Researcher: The target is an addiction module toxin of the HicA family: MPSWSDLENFIKRDGWVLVRQNGRDKIYEKKLPNGEILRTAVSKGTGEIGKGLFNRILKQQLRVDKEYFNSIK

The starting nanobody, numbered sequentially along its chain: QVQLVETGGGLVQPGGSLRLSCTASGFTFRNYYMNWVRQAPGKGLEWLSLIMPSSGTTSYADSVKGRFTISRDNAKNTLYLQMNSLQPDDTAVYFCARGRLGHVSPNVEEFEHWGQGTQVTVSS

Here is the predicted structure of the unmutated complex.
């Protein structure tokens, strides 16, 4: 499973912008052409992201599939 | 060398349909957000649609929403635009375009690579 560092590497390469740092969490945003703003949080903790949480982050927050994530991270 | 080549343009009657294709080479197509843009006679460039690299997630300009459908086939390095209910004011040269990795802005000045375009003419 990917680490929080792998997630942050993907987020930076996928063009997200850091908008807030809240203790151990970094909040990133990406503005879509239709004006919609996507938001995701990255923990500064170590270790791997749990499978269920990672699948939700991909689908609901990042709106990308695992293949793209793995090719970019 | 990045190359984008549009095909599928032509003459169609009002209310008709066309499907445009854009074949990509010289880069890893599946990693890029892809766009369709058009330029009507005597007009500026109009961004039409964007598709994300990995999903069916799409975005459309209000002028084409509901009538045009963007799609992609990453195995064939090909981007598509299905255009339905065409009207005379859809007459334009249609381009596929690509920005930098991760780019999602509709701002056409930020696109780095363009195809040569394909002419679509809607006339009775």
């Amino acid at each position: 499973m990917p680490s929080w560092s792998d997630l942050e590497n993907f987020i930076k390469r996928d063009g997200w912008v850091l908008v807030r740092q809240n203790g151990r969490d970094k909040i990133y945003e990406k503005k879509l052409p239709n004006g919609e703003i996507l938001r995701t949080a990255v923990s500064k903790g170590t270790g791997e992201i749990g499978k269920g949480l990672f699948n939700r982050i991909l689908k609901q927050q990042l709106r990308v599939d695992k293949e793209y994530f793995n090719s970019i991270k | 060398q990045v190359q984008l080549v549009e095909t599928g343009g032509g003459l169609v009657q009002p209310g008709g349909s066309l499907r445009l294709s854009c074949t990509a080479s010289g880069f890893t197509f599946r990693n890029y957000y892809m766009n369709w843009v058009r330029q009507a006679p005597g007009k500026g460039l109009e961004w039409l649609s964007l598709i994300m690299p990995s999903s069916g997630t799409t975005s459309y300009a209000d002028s084409v929403k509901g009538r045009f459908t963007i799609s992609r086939d990453n195995a064939k390095n090909t981007l598509y635009l299905q255009m339905n209910s065409l009207q005379p004011d859809d007459t334009a040269v249609y381009f596929c375009a690509r920005g930098r990795l991760g780019h999602v802005s509709p701002n056409v000045e930020e696109f780095e690579h363009w195809g040569q375009g394909t002419q679509v003419t809607v006339s009775s």

Modeller: All structures and binding effects here are computed predictions, not experimental findings.

Researcher: Should the binder avoid phenylalanine in place of Arg30 with tyrosine in place of Asn31? Arg30 forms a salt bridge with target Glu67, while Asn31 hydrogen-bonds to target Ser71 and touches Ile72.

Modeller: Yes, predicted binding drops sharply. No reliable pose emerges, so blaming the loss of the salt bridge is only a guess.

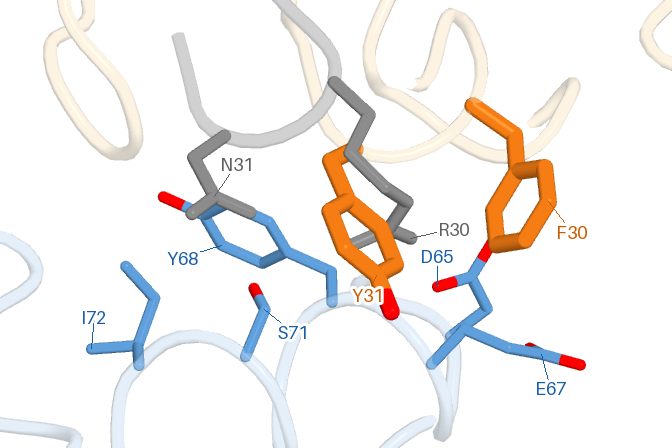
Phenylalanine in place of Arg30 and tyrosine in place of Asn31 near target Glu67 and Ser71, with old side chains gray, new ones orange and target residues blue. Only one of the repeated predictions is pictured each time, with dashes for its possible hydrogen bonds; the text goes by what most predictions agree on, which may be fewer bonds.

Researcher: Is binding better or worse with phenylalanine in place of Asn31 and proline in place of Val104, which rests against target Lys30?

Modeller: Worse, by prediction, and the pose is uncertain. Proline may distort the binder's CDR3 loop, but neither substitution is isolated.

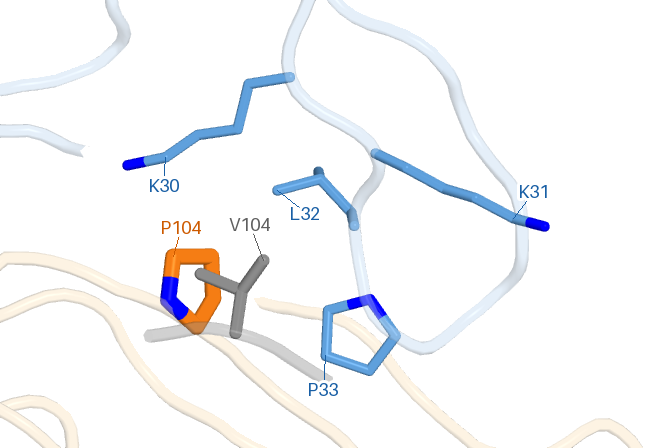
Proline in place of Val104, near target Lys30 and Leu32.

Researcher: Do phenylalanine in place of Ser54, valine in place of Ser59 and proline in place of Gly102 improve or spoil binding? Ser54 grazes target Asp65 and Tyr68, Ser59 meets target Pro33, and Gly102's backbone hydrogen-bonds to target Lys30.

Modeller: They are predicted to spoil it. There is no dependable pose, though proline may forbid a backbone shape that glycine allows.

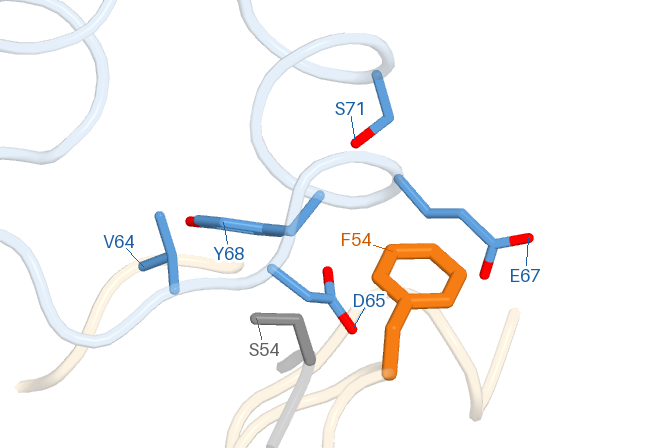
Phenylalanine in place of Ser54, near target Asp65 and Tyr68.

Researcher: Should I avoid lysine in place of Ser54 with tryptophan in place of both Thr57 and Ser59? Thr57 just reaches target Arg63.

Modeller: Yes, modelled binding falls steeply, with no clear pose. Two large rings might crowd this face.

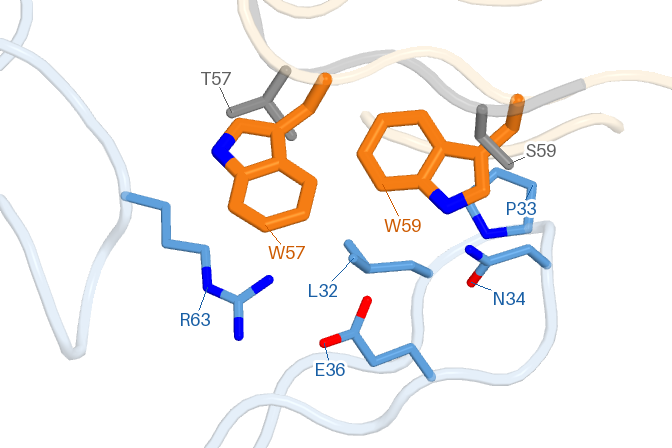
Tryptophan in place of Thr57 and Ser59, near target Pro33, Glu36 and Arg63.

Researcher: Tell me how binding fares with phenylalanine in place of both Asn31 and Met52, plus asparagine in place of Ser54. Met52 only brushes target Arg63.

Modeller: Far better in the prediction, so this mutant becomes the working design. Phe52 lies against target Leu32, Leu38 and Arg63, Phe31 against target Ser71, and Asn54 against target Asp65. Binder Ser59 gains a hydrogen bond to target Asn34. Covering the leucines with a ring plausibly helps, although the three substitutions share the credit.

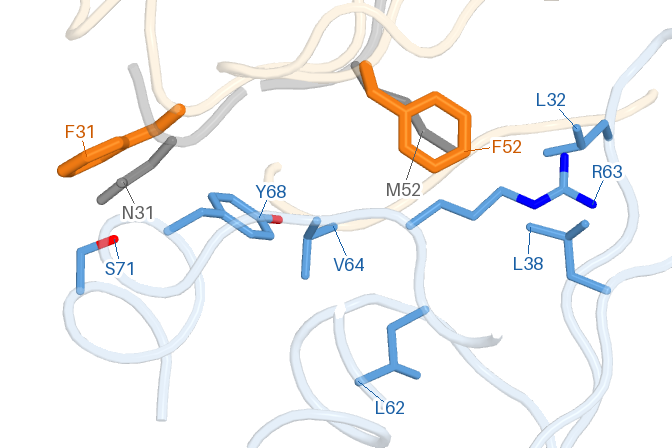
Phenylalanine in place of Met52 and Asn31, near target Leu32, Leu38 and Ser71.

Researcher: Do arginine in place of Leu101 and leucine in place of Pro106 help or hurt? Leu101 contacts target Ile72, and Pro106 skims target Pro33.

Modeller: They help predicted binding, and both join the working design. Arg101 hydrogen-bonds to the side chain and backbone of target Ser71, and Leu106 meets target Lys31. Binder Tyr60 gains a backbone hydrogen bond to target Asn34. These gains may outweigh Gly102's lost bond to target Lys30.

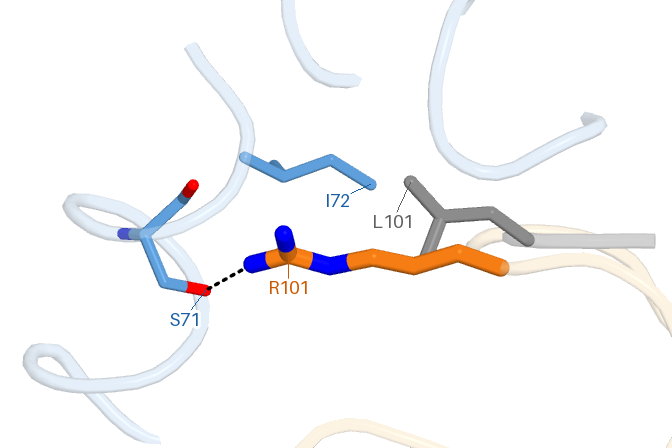
Arginine in place of Leu101, near target Ser71 and Ile72.

Researcher: Should isoleucine in place of Tyr33, with aspartate in place of both Asn54 and Ser105, be avoided? Tyr33 hydrogen-bonds to target Asp14 and Lys30. Asn54 lightly touches target Arg63, Val64 and Asp65, and Ser105 grazes target Pro33.

Modeller: Yes, computed binding is far weaker, and the pose is unresolved. Isoleucine lacks tyrosine's hydrogen-bonding hydroxyl, and Asp54 could repel target Asp65.

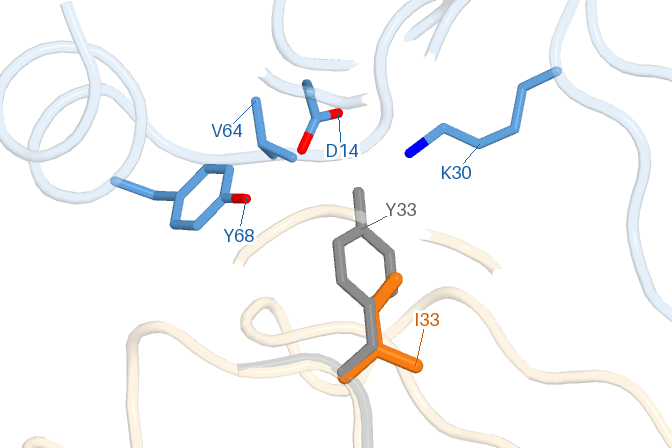
Isoleucine in place of Tyr33, laid onto the earlier pose near target Asp14 and Lys30.

Researcher: Is binding better or worse with asparagine in place of Phe31 and glycine in place of Ser55? Phe31 now touches target Glu67, Tyr68 and Ser71, while Ser55 has no lasting contact.

Modeller: Neither; predicted binding is about equal, and the working design keeps Phe31 and Ser55. Asn31 hydrogen-bonds to target Ser71, perhaps making up for the ring's packing.

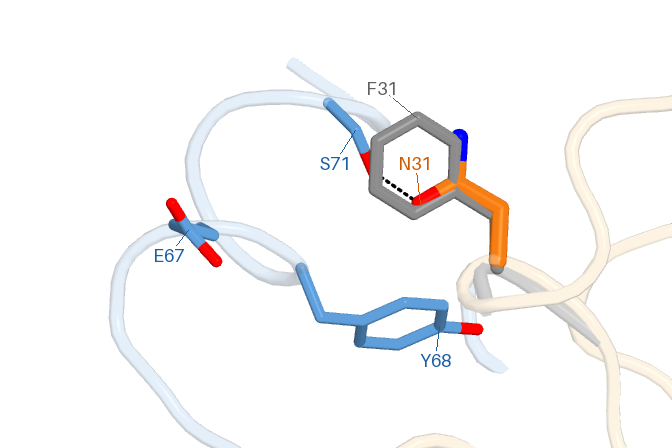
Asparagine in place of Phe31, near target Glu67, Tyr68 and Ser71.

Researcher: Does leucine in place of Asn54, with glycine in place of both Thr57 and Ser105, improve or spoil binding? Thr57 now leans on target Arg63.

Modeller: It is expected to spoil it badly. Leu54 meets target Asp65, Gly57 hardly reaches target Arg63, and Gly105 still grazes target Pro33. A greasy group beside a charge, reduced packing and looser loops could all contribute.

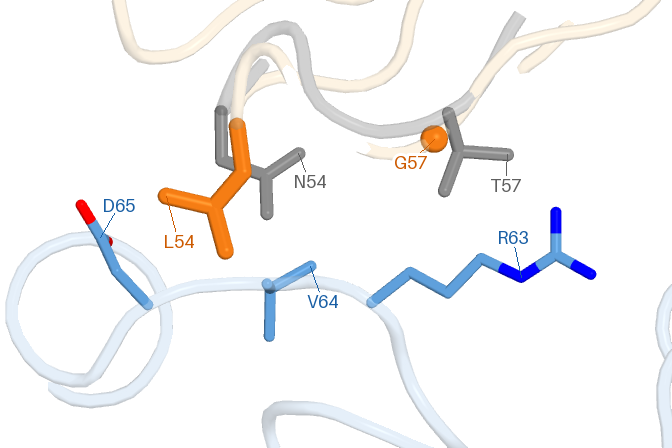
Leucine in place of Asn54 and glycine in place of Thr57, near target Arg63 and Asp65.

Researcher: Should I avoid combining tyrosine in place of Phe52, phenylalanine in place of Asn54 and proline in place of Asn107? Phe52 covers target Leu32, Leu38 and Arg63, while Asn107 makes no stable contact.

Modeller: Yes, predicted binding drops greatly. No trustworthy pose shows why, but a hydroxyl may be unwelcome beside the leucines.

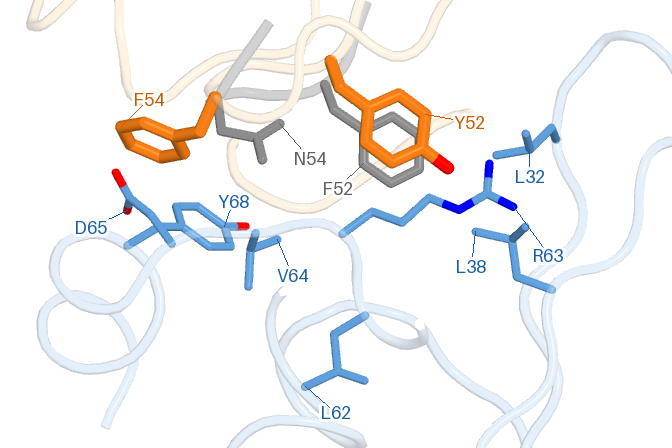
Tyrosine in place of Phe52 and phenylalanine in place of Asn54, near target Leu32, Leu38 and Asp65.

Researcher: Tell me whether histidine in place of Arg30 and tryptophan in place of Arg101 leave binding better or worse. The arginines engage target Glu67 and Ser71, respectively.

Modeller: Far worse, as modelled, with no settled pose. Both sites may favor arginine's long, flexible, charged side chain over a ring.

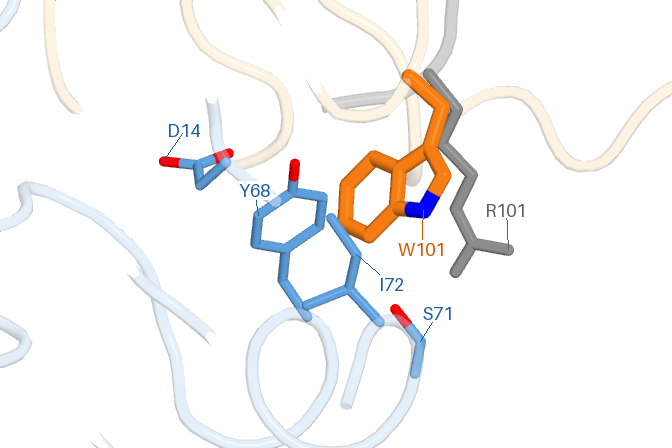
Tryptophan in place of Arg101, laid onto the earlier pose near target Ser71 and Ile72.

Researcher: Do tyrosine in place of Phe52 and phenylalanine in place of Asn54 help or hurt alongside proline in place of His103, which touches target Gly15?

Modeller: They hurt predicted binding severely. Pro103 keeps that contact and Phe54 meets target Val64, Asp65 and Tyr68, but Tyr52 shifts to target Leu32 and Pro33. Binder Tyr33 loses its bond to target Asp14, and binder Trp47 leaves target Pro33 and Asn34. The new packing seems to cost established contacts.

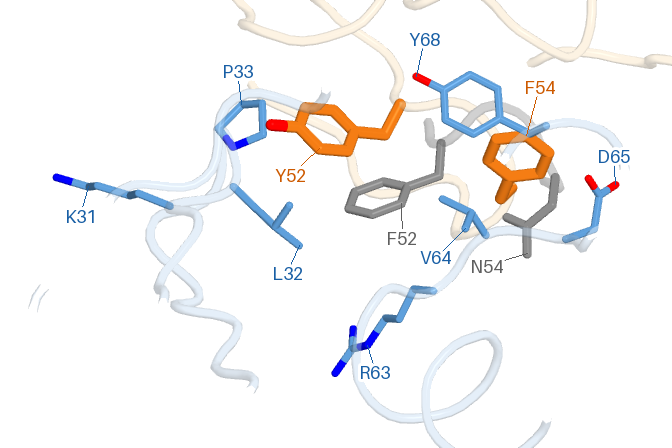
Tyrosine in place of Phe52 and phenylalanine in place of Asn54, near target Leu32, Pro33 and Tyr68.

Researcher: Should arginine in place of Phe31 and phenylalanine in place of Ser59 be avoided? Phe31 lies along target Glu67, Tyr68 and Ser71, and Ser59 hydrogen-bonds to target Asn34.

Modeller: Yes, computed binding falls sharply. Arg31 bonds to the backbone of target Ser71, and Phe59 covers target Leu32 through Asn34. However, binder positions 59 and 60 lose their hydrogen bonds to Asn34, and Arg101 nears the like-charged target Arg13. Either could be costly.

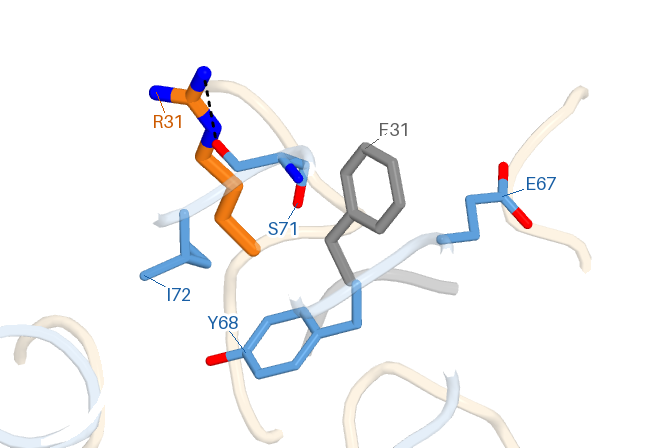
Arginine in place of Phe31, near target Ser71 and Ile72.

Researcher: Is binding better or worse with phenylalanine in place of Leu50, tyrosine in place of Asn54 and glutamate in place of Arg101? Leu50 brushes target Leu32 and Pro33.

Modeller: Far worse, by prediction, without a credible pose. One possible cause is that glutamate cannot donate hydrogen bonds to target Ser71 as arginine can.

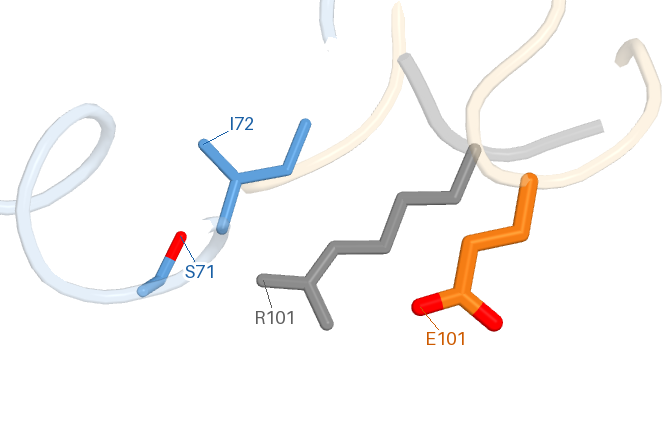
Glutamate in place of Arg101, laid onto the earlier pose near target Ser71 and Ile72.

Researcher: Do serine in place of Asn54, tyrosine in place of Thr57 and proline in place of Asn107 improve or spoil binding? Of the old residues, only Thr57 has a firm contact, with target Arg63.

Modeller: They are predicted to improve it, and all three enter the working design. Ser54 hydrogen-bonds to the backbone of target Arg63 and nestles against Val64 and Asp65. Tyr57 hydrogen-bonds to target Glu36 and lies across it, Leu38 and Arg63. Pro107 has no steady contact. Serine probably fits close to the target's loop, while tyrosine reaches surface that threonine cannot.

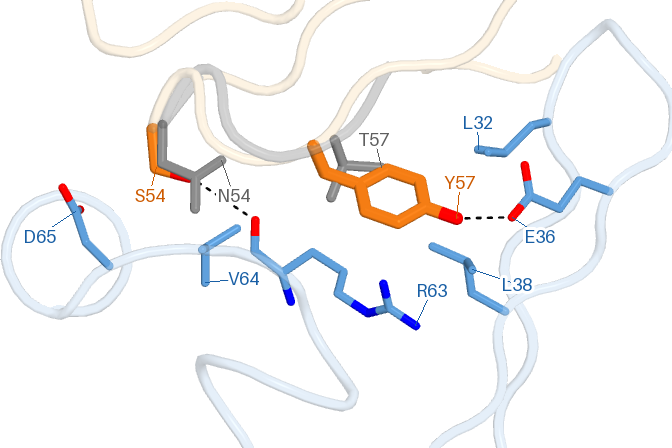
Serine in place of Asn54 and tyrosine in place of Thr57, near target Glu36, Leu38 and Arg63.

Researcher: Should I avoid serine in place of Gly102 with asparagine in place of Ser105? Gly102's backbone again bonds to target Lys30, and Ser105 now has no regular partner.

Modeller: Yes, modelled binding drops. Ser102 bonds to the backbone of target Arg13 and touches Asp14, while Asn105 meets target Lys31. The Lys30 bond goes, as does binder Tyr33's packing against Asp14, which may be a poor trade.

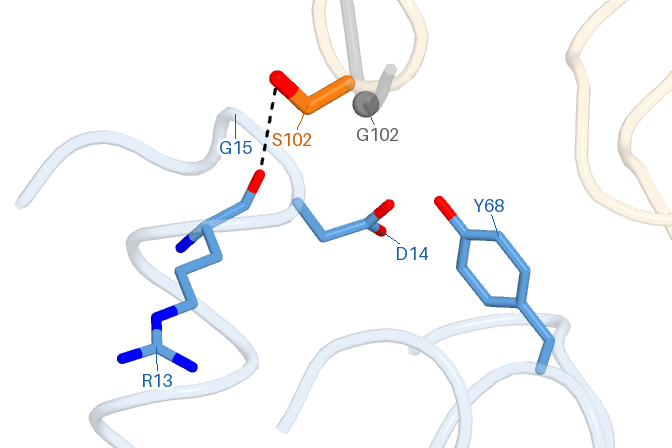
Serine in place of Gly102, near target Arg13, Asp14 and Gly15.

Researcher: Tell me how those same two substitutions fare together with arginine in place of Ser59, the partner of target Asn34.

Modeller: Far worse than the working design in predicted binding. Arg59 forms a salt bridge with target Glu36 but sits close to target Arg63. The loss exceeds that of the pair alone, which points to Arg59, perhaps through charge repulsion and the missing bond to Asn34.

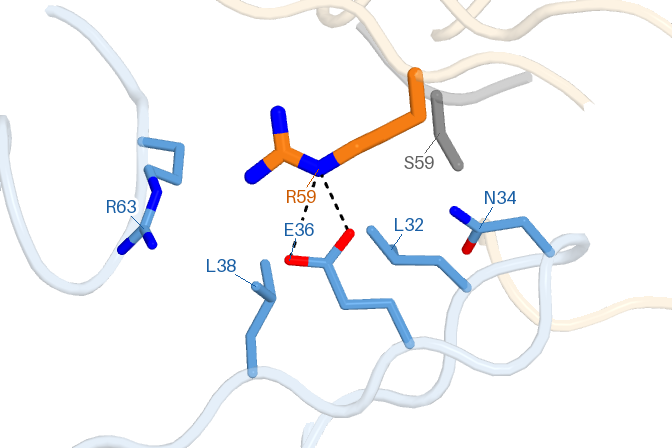
Arginine in place of Ser59, near target Asn34, Glu36 and Arg63.

Researcher: Do glutamate in place of Tyr57, alanine in place of Arg101 and aspartate in place of Val104 help or hurt? Tyr57 bonds to target Glu36 and Arg101 to target Ser71, while Val104 touches target Lys30 and Leu32.

Modeller: They hurt predicted binding greatly, and the pose is unclear. Glu57 might repel target Glu36, alanine's side chain cannot hydrogen-bond, and aspartate probably suits a leucine neighbor poorly.

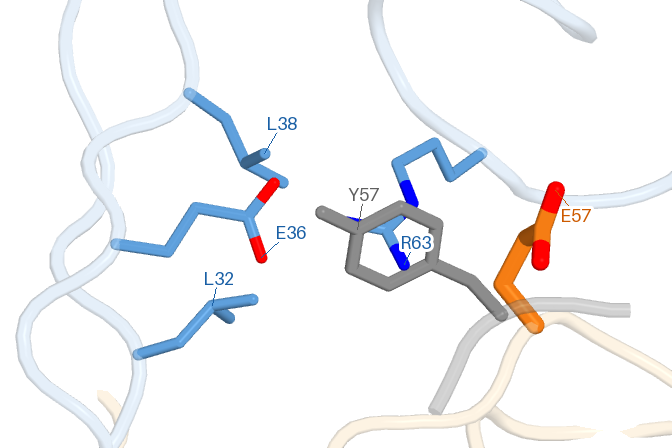
Glutamate in place of Tyr57, near target Glu36, Leu38 and Arg63.

Researcher: Should tyrosine in place of Phe52 with proline in place of Val104 be avoided? Both old residues touch target Leu32.

Modeller: Yes, expected binding is far weaker. Tyr52 keeps only target Arg63 and Pro104 only target Lys30. Lost packing against the target's leucines is a likely cause.

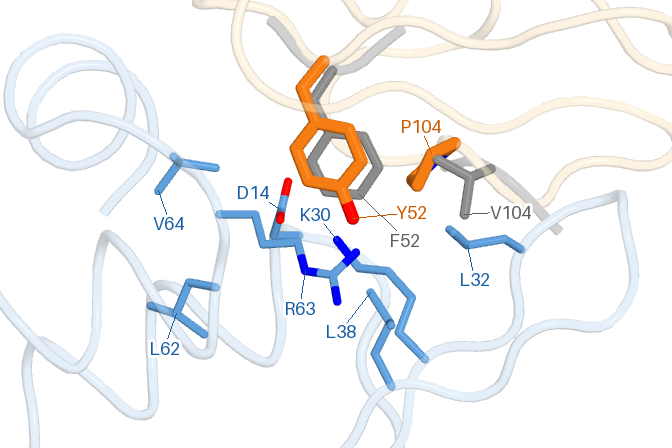
Tyrosine in place of Phe52 and proline in place of Val104, near target Lys30, Leu32 and Leu38.

Researcher: Which design is best overall?

Modeller: The working design, predicted to bind far better than the start. It carries Phe31, Phe52, Tyr57, Arg101, Leu106 and Pro107, with Ser54 restored: QVQLVETGGGLVQPGGSLRLSCTASGFTFRFYYMNWVRQAPGKGLEWLSLIFPSSGYTSYADSVKGRFTISRDNAKNTLYLQMNSLQPDDTAVYFCARGRRGHVSLPVEEFEHWGQGTQVTVSS

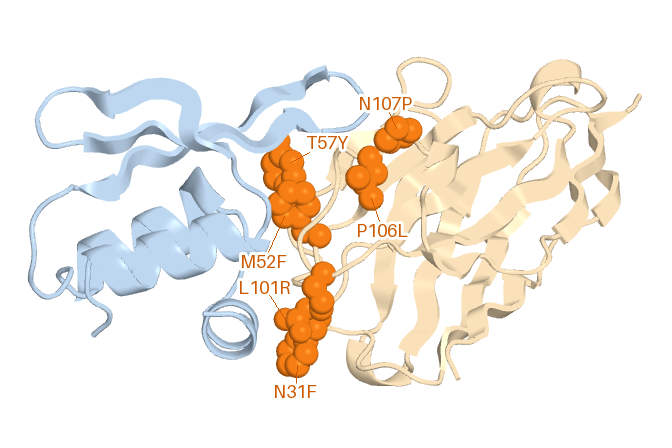
The whole final complex, with the target pale blue, the binder pale orange and side chains that differ from the start as orange spheres.

Researcher: What does this target want from a binder?

Modeller: The predictions favor nonpolar cover for target Leu32 and Leu38, supplied by binder Phe52, Val104 and the ring of Tyr57, whose hydroxyl can reach target Glu36. Binder Trp47 adds packing against target Pro33, and binder Pro53 against target Tyr68.

Around that patch they favor matched polar partners: binder Arg30 for target Glu67, Tyr33 for target Asp14 and Lys30, Ser59 and the Tyr60 backbone for target Asn34, and Arg101 for target Ser71. Binder position 54 seems to suit a small, uncharged polar residue and position 102 glycine, while position 31 accepts phenylalanine or asparagine.

In the binder, they disfavor tyrosine at 52, bulk at 54 or 59, proline at 102 or 104, and acids facing the target's acids. Because the substitutions come in groups, most of these single-position preferences remain inferences.